# A nanobody against a putative lipoprotein from Liberibacter crescens

Target sequence: MCACGYRKSSTNITNNQSLSTLENIAISAQKCWFKSKDPTFSAYRLEPELDSFSNKPRLLIVPKNNPEDLPLLVVQGEGSPLRLSIFGPLMSKNISYRISKDIQRWSTGKKEC

Starting nanobody, numbered sequentially along the chain: QVQLVESGGGSVQAGGSLRLSCAASGYIELISGLGWFRQAPGKEREGVAALNTDDGTTYYADSVKGRFTVSLDNAKNTVYLQMNSLKPEDTALYYCAAKFYDPDDYLDESNYKYWGQGTQVTVSA

Computed backbone of the complex, before any changes:
Amino acid sequence: MCACGYRKSSTNITNNQSLSTLENIAISAQKCWFKSKDPTFSAYRLEPELDSFSNKPRLLIVPKNNPEDLPLLVVQGEGSPLRLSIFGPLMSKNISYRISKDIQRWSTGKKEC
Amino acid sequence: QVQLVESGGGSVQAGGSLRLSCAASGYIELISGLGWFRQAPGKEREGVAALNTDDGTTYYADSVKGRFTVSLDNAKNTVYLQMNSLKPEDTALYYCAAKFYDPDDYLDESNYKYWGQGTQVTVSA
Repeated sequence: MCACGYRKSSTNITNNQSLSTLENIAISAQKCWFKSKDPTFSAYRLEPELDSFSNKPRLLIVPKNNPEDLPLLVVQGEGSPLRLSIFGPLMSKNISYRISKDIQRWSTGKKEC
Repeated sequence: QVQLVESGGGSVQAGGSLRLSCAASGYIELISGLGWFRQAPGKEREGVAALNTDDGTTYYADSVKGRFTVSLDNAKNTVYLQMNSLKPEDTALYYCAAKFYDPDDYLDESNYKYWGQGTQVTVSA
């Protein structure tokens, strides 16, 4: 895979509850990207997998009309202390600057758009 | 995730009324829509009534317009289906369902991710 097609990032989170951090990110993304009807995100939708098996809670961004396609963005928590991984095709595009900034802010517990 | 628990089903004679309730819990801030679906024996499940949880817009199947009313109590996170002028054709297992995004069709069950176990409504002639 060409490195230009994907970006990987890792964020260390010191709290012991990966679900609460990912819950805040999910609620904030739903509000700020989708319920706000931001045109930047109009082709996508959120697919939270927060209670799907406790091993790897995650949030997915998928195409709005083809949710069975590969995810365009994954935000995944793992381990204790929690480490966040953010990856997927959207991270190689200009939208990645907005995604990274917003998720970093929300990972600290802030909720502002 | 989201948990949905229906109540209020029962037996009633034609022309009567019932009020169904659906209590939602869990990650309720993620919900963009709540809906009622029903399945009669031997038939496919169909959308009955739904609402957009952000702006309150309601949607109804033609077969229930004027007879059924969907509403939401945000303080209790509970959606209601008031069913008036019931007919034997309304006999079905009624499901509450929730979804996370704002689709074009609020009565299409494929847009709903979380489902209750259902409550039976029986309308006798």

All structures and effects on binding described here were computed, not measured.

## Around target K35 and Q30

The first variant, D54N, altered a CDR2 aspartate that formed a salt bridge with target K35. It ranked lower than the starting design and could not be placed reliably. Losing the charge pair was the likely cost in this background.

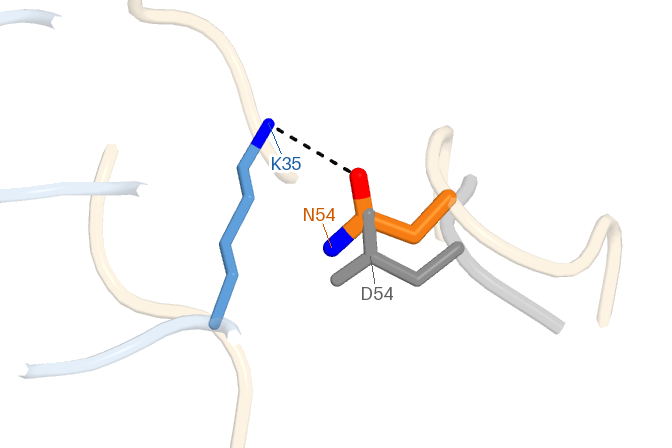
D54N beside target K35, with the old side chain gray, the new one orange and target residues blue, as in all close-ups. Throughout, dashed lines are the polar contacts of just the one model drawn; the text counts only contacts that most of the models share.

F100P replaced a CDR3 residue that lay against target P48 and hydrogen-bonded through its backbone to target Q30. The calculation strongly disfavored it, leaving the pose uncertain. Proline lacks an amide hydrogen and restricts the backbone, so it may have disrupted that bond.

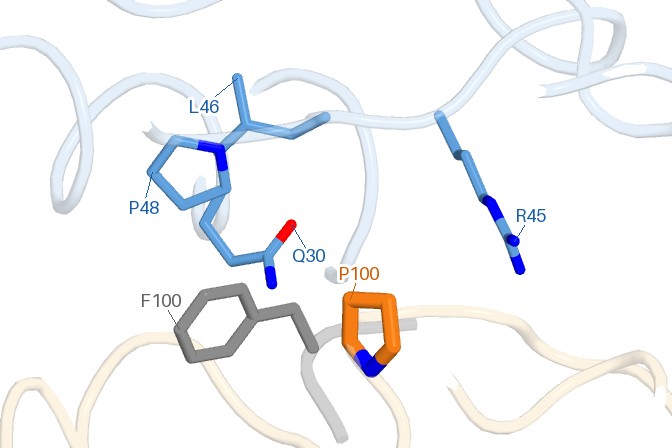
F100P with target Q30, R45, L46 and P48.

L30F, I31P and Y101R came together. Binder L30 in CDR1 had nestled among target A26, I27, Q30 and P48, while I31 bonded through its backbone to target K35 and Y101 bonded to target R45. Binding was predicted to weaken sharply, with no dependable pose. Crowding, a constrained backbone or repulsion between arginines could each have contributed.

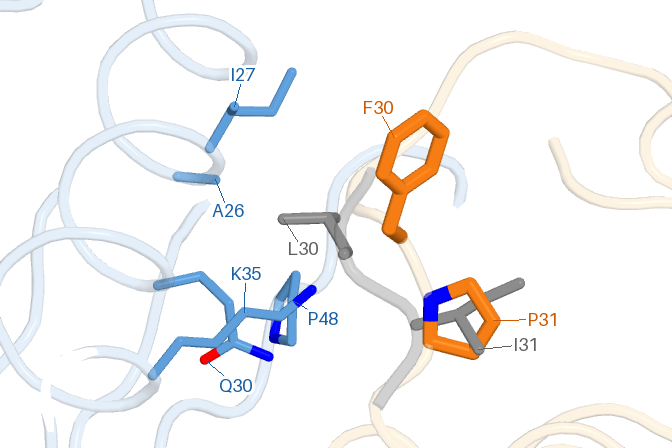
L30F and I31P laid onto the earlier pose, with target A26, I27, Q30, K35 and P48.

D54L put leucine in place of the acidic partner of target K35. This variant ranked far lower and found no convincing placement, plausibly because leucine offers lysine neither charge nor hydrogen bonding.

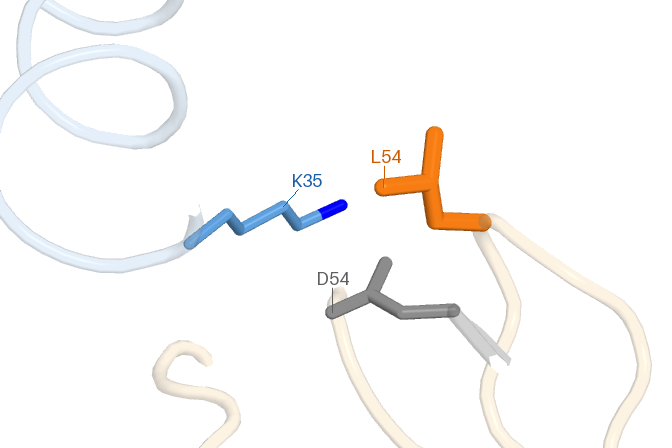
D54L beside target K35.

Y27Q, E29R and D54V changed Y27, which touched target L50 and hydrogen-bonded to target E23; E29, which touched target I27 and bonded through its backbone to K35; and the salt-bridging D54. The set was predicted to be strongly deleterious. Its pose was unresolved, though swapping acids for arginine and valine probably suited the target lysine poorly.

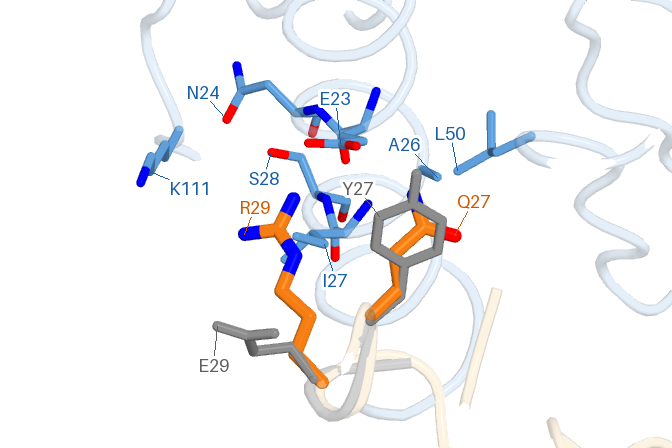
Y27Q and E29R laid onto the earlier pose, with nearby target residues including E23, I27 and L50.

Next, Y27G, I31A and Y114I trimmed the side chains at the contacts with target E23, L50 and K35, along with a CDR3 tyrosine that grazed target P48. The variant was heavily disfavored and had no trustworthy pose. Lost packing and a looser CDR1 are possible causes.

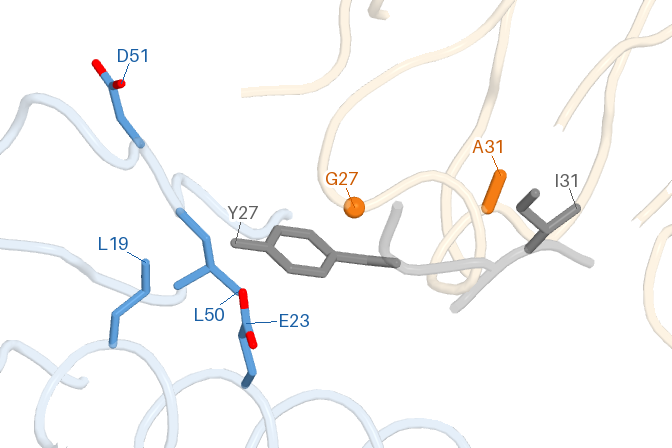
Y27G and I31A with target L19, E23, L50 and D51.

## Target F34, K37 and the neighboring surface

D54N returned alongside K99T and D102F. Binder D54 and D102 had formed salt bridges with target K35 and K37 respectively, whereas K99 had no lasting contact. The modelled interface improved greatly, and this became the running best. N54 hydrogen-bonded to the backbone of target K35, F102 rested against target F34 and K35, and binder D55 took over the bridge to K37. T99 made no steady contact. Since D54N alone had been disfavored, its effect apparently depended on its companions.

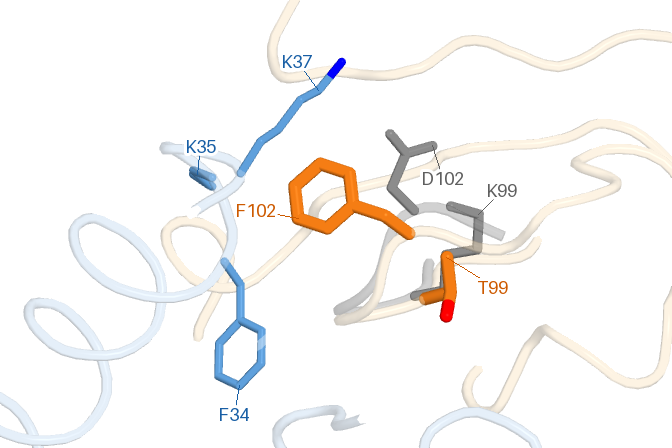
D102F and K99T with target F34, K35 and K37.

On that background, L30V, D55I and D104L altered the leucine beside target A26 and I27, the new bridge to target K37, and an aspartate that brushed target K64. The variant ranked far lower, with no reliable pose. Reduced packing and lost negative charge were both plausible penalties.

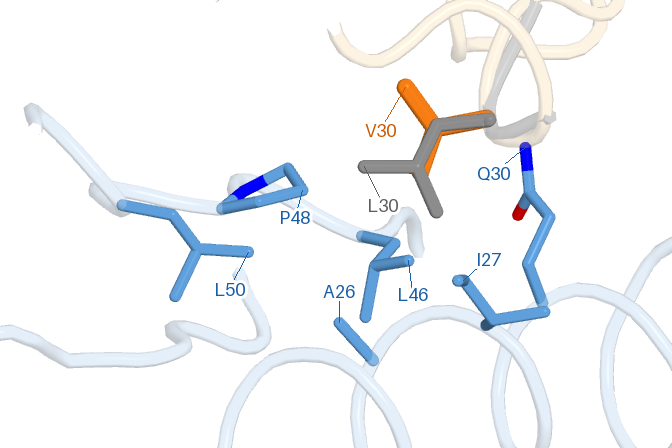
L30V laid onto the earlier pose, with target A26, I27, Q30, L46, P48 and L50.

L30Y, F100Q and F102W changed the hydrophobic residues facing target I27, P48 and F34 respectively. Predicted binding fell steeply and the placement became uncertain. The larger rings may not have fitted, or glutamine may have covered P48 poorly.

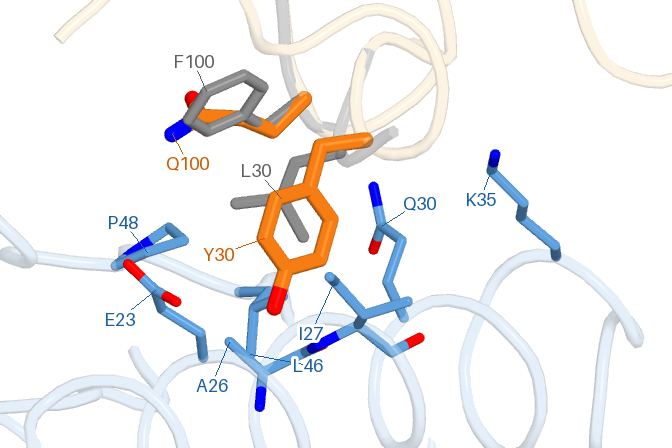
L30Y and F100Q laid onto the earlier pose, with target residues including I27, Q30 and P48.

Y101I removed the CDR3 tyrosine that lay along target R45 and hydrogen-bonded to it. The modelled interface deteriorated. Isoleucine still touched R45 but made no hydrogen bond, suggesting that a polar aromatic residue suits this arginine better.

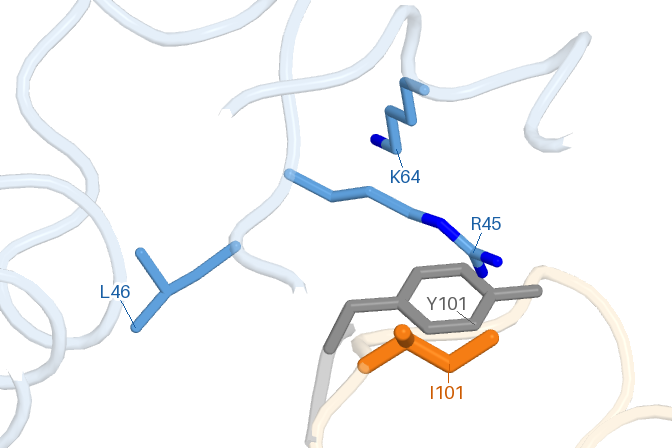
Y101I with target R45, L46 and K64.

## CDR1 against target E23 to Q30

L30W enlarged the leucine seated among target A26, I27, Q30 and P48. It was predicted to be strongly deleterious and yielded no credible pose. Tryptophan was probably too bulky for this pocket.

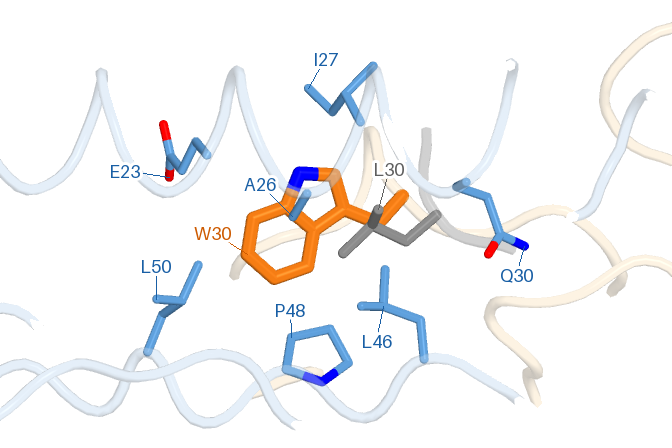
L30W with surrounding target residues, including A26, I27, Q30 and P48.

Y27L, Y101S and F102V replaced the aromatic rings that met target E23 and L50, R45, and F34 and K35 respectively. The calculation disfavored the combination. L27 kept its packing but lost the hydrogen bond to E23, S101 still bonded to R45, and V102 lost steady contact. Binder Q1 gained a contact with target L50, evidently too little to compensate.

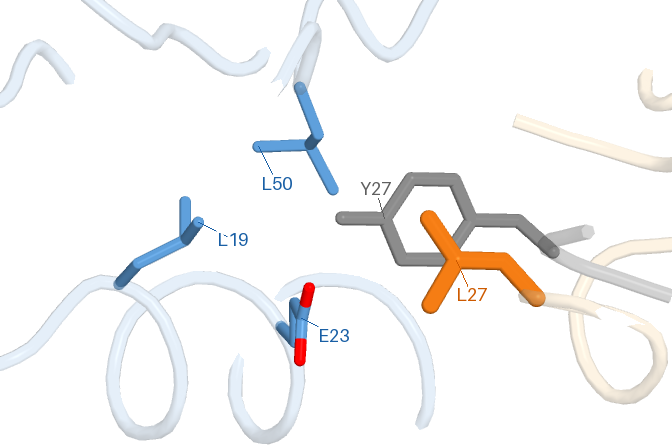
Y27L with target L19, E23 and L50.

L30M offered a flexible chain to the pocket lined by target A26, I27, Q30 and P48. It ranked lower. Methionine kept the leucine's contacts and also reached target L46, but binder D55 lost its bridge to target K37. That loss or the extra flexibility might explain the result.

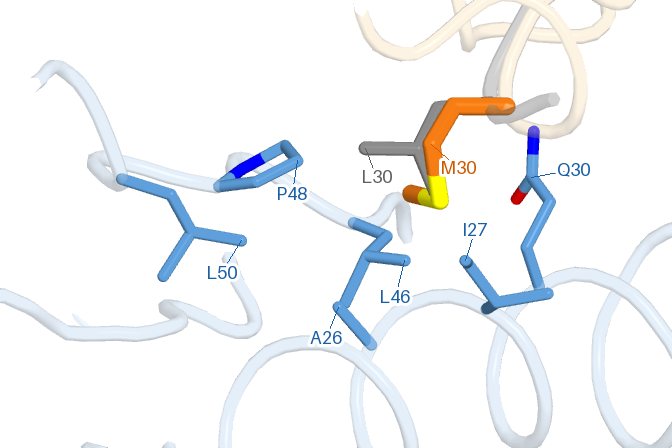
L30M with target A26, I27, Q30, L46, P48 and L50.

E29V, I31L and D104N followed. Binder E29 had contacted target I27 and K35, while I31 and D104 only skimmed target K35 and K64 respectively. The modelled interface deteriorated markedly and the pose shifted. V29 and L31 made no steady contact, N104 grazed target K37, and the bonds from binder Y27, N54 and D55 disappeared. Binder Q1 and F102 found new contacts, but an altered CDR1 shape may have unseated the rest.

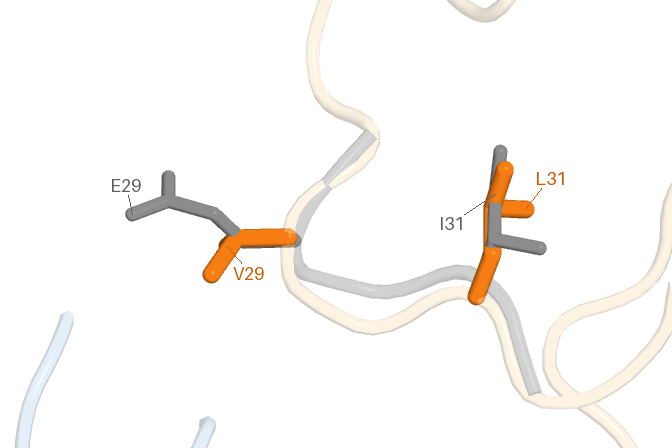
E29V and I31L, with the old binder laid onto the new pose and no target residue close enough to draw.

E29L, F100L and F102D changed the residues against target I27, P48, and F34 and K35 respectively. This was predicted to weaken binding. Both leucines preserved the earlier contacts, and D102 bridged to target K37, but binder D55 lost that bridge and N54 no longer lay against target K35. Giving up hydrophobic contact at 102 was one possible cost.

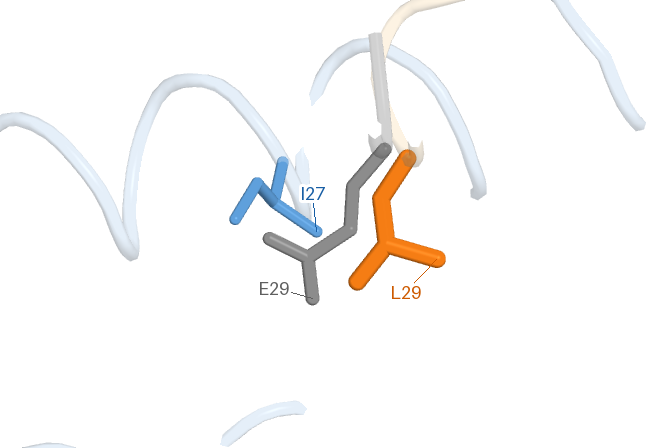
E29L beside target I27.

L30V was then tested alone, shortening the side chain that reached target A26, I27, Q30 and P48. It ranked far lower and could not be positioned with confidence. Valine probably underfilled the pocket, and this mutation could by itself account for the earlier result with D55I and D104L.

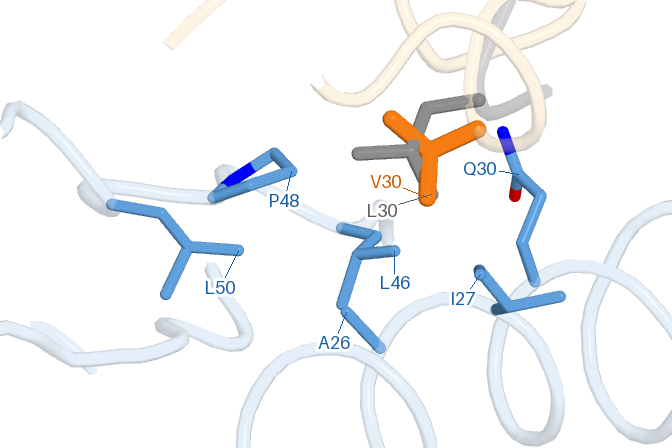
L30V with target A26, I27, Q30, L46, P48 and L50.

## CDR2 and CDR3 beside target K35

N54D restored aspartate where asparagine had bonded to the backbone of target K35. The reversion was disfavored by the calculation. D54 touched K35 but formed neither that bond nor the original salt bridge. Asparagine can donate a hydrogen bond to a backbone carbonyl whereas aspartate cannot, which probably mattered in this background.

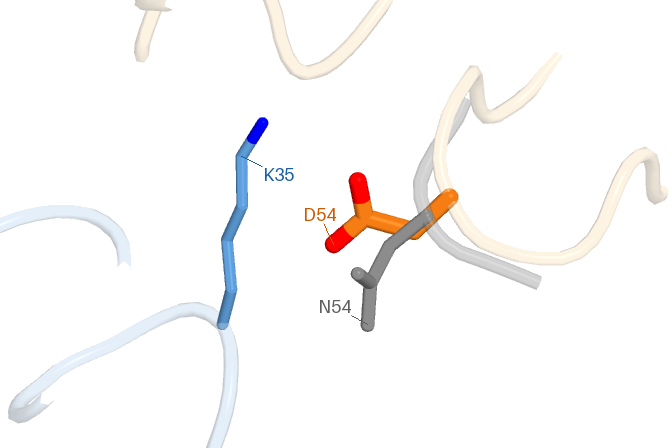
N54D beside target K35.

F102M exchanged the ring against target F34 and K35 for a flexible chain. It was predicted to be beneficial and became the running best. M102 touched only K35, and binder D55 lost its bridge to target K37, while binder Q1 gained hydrogen bonds with target L50 and D51. The local contacts do not explain the gain, although a small reseating of the nanobody might.

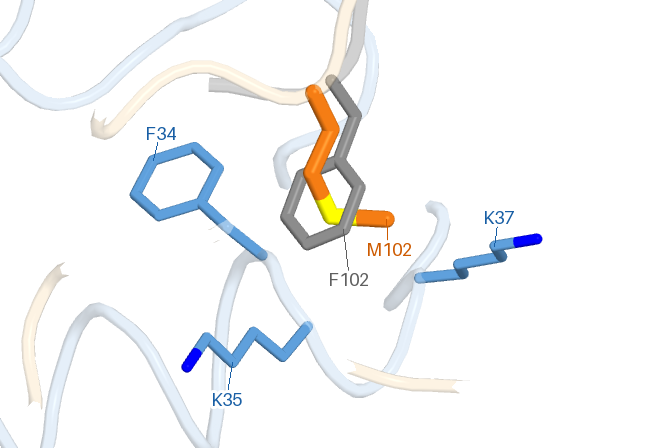
F102M with target F34, K35 and K37.

N54K placed lysine at the position bonded to the backbone of target K35. Binding was predicted to weaken greatly. The nanobody adopted a different pose, with K54 forming a salt bridge to target E47, perhaps because K35 repelled it from the original site.

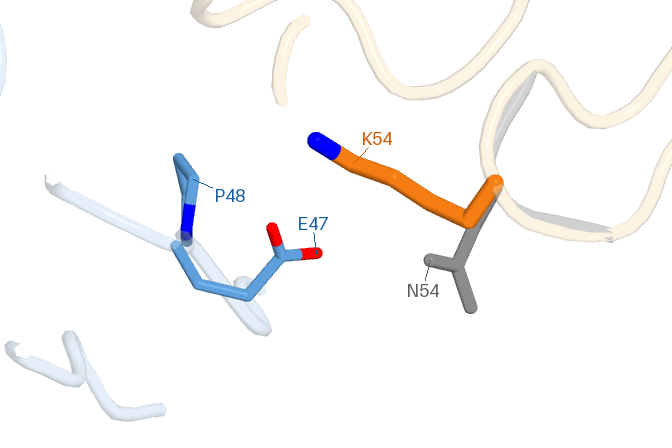
N54K near target E47 and P48, with the old binder laid onto the new pose.

## What the target wants from a binder

The best design overall carried D54N, K99T and D102M. It ranked far higher than the start, and its predicted interface was moderately confident.

Final sequence: QVQLVESGGGSVQAGGSLRLSCAASGYIELISGLGWFRQAPGKEREGVAALNTNDGTTYYADSVKGRFTVSLDNAKNTVYLQMNSLKPEDTALYYCAATFYMPDDYLDESNYKYWGQGTQVTVSA

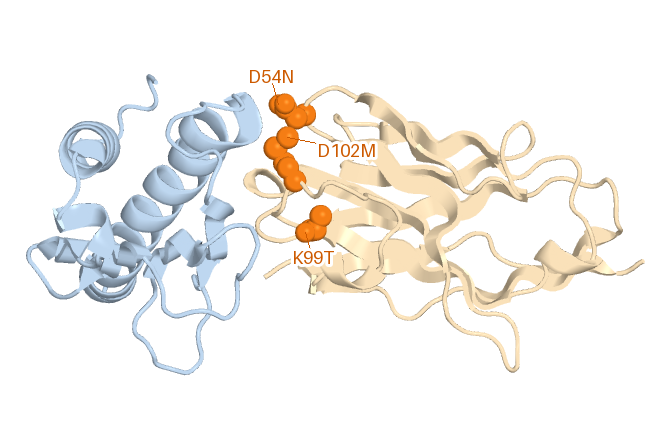
The final complex, with the target pale blue, the binder pale orange and the side chains that differ from the start as orange spheres.

The predictions favor leucine at binder position 30, in the pocket formed by target A26, I27, Q30 and P48. Methionine ranked lower, and every variant with valine or an aromatic ring there ranked far lower. They also favor retaining binder F100 against target P48, with its backbone bond to Q30, and a polar aromatic Y101 along target R45. Binder Y27, E29 and I31 supplied contacts with target E23, I27, K35 and L50, but were changed only in combinations, so their individual value is uncertain.

Around target K35, the calculation favors a small polar residue at binder position 54: aspartate in the starting background, asparagine once T99 and F102 were present. At 102 it favors a sizeable hydrophobic chain, with methionine ahead of phenylalanine, and the best design did without a salt bridge to target K37. The substitutions to avoid, on these predictions, are leucine or lysine at 54, proline at 100, and anything much smaller or bulkier than leucine at 30.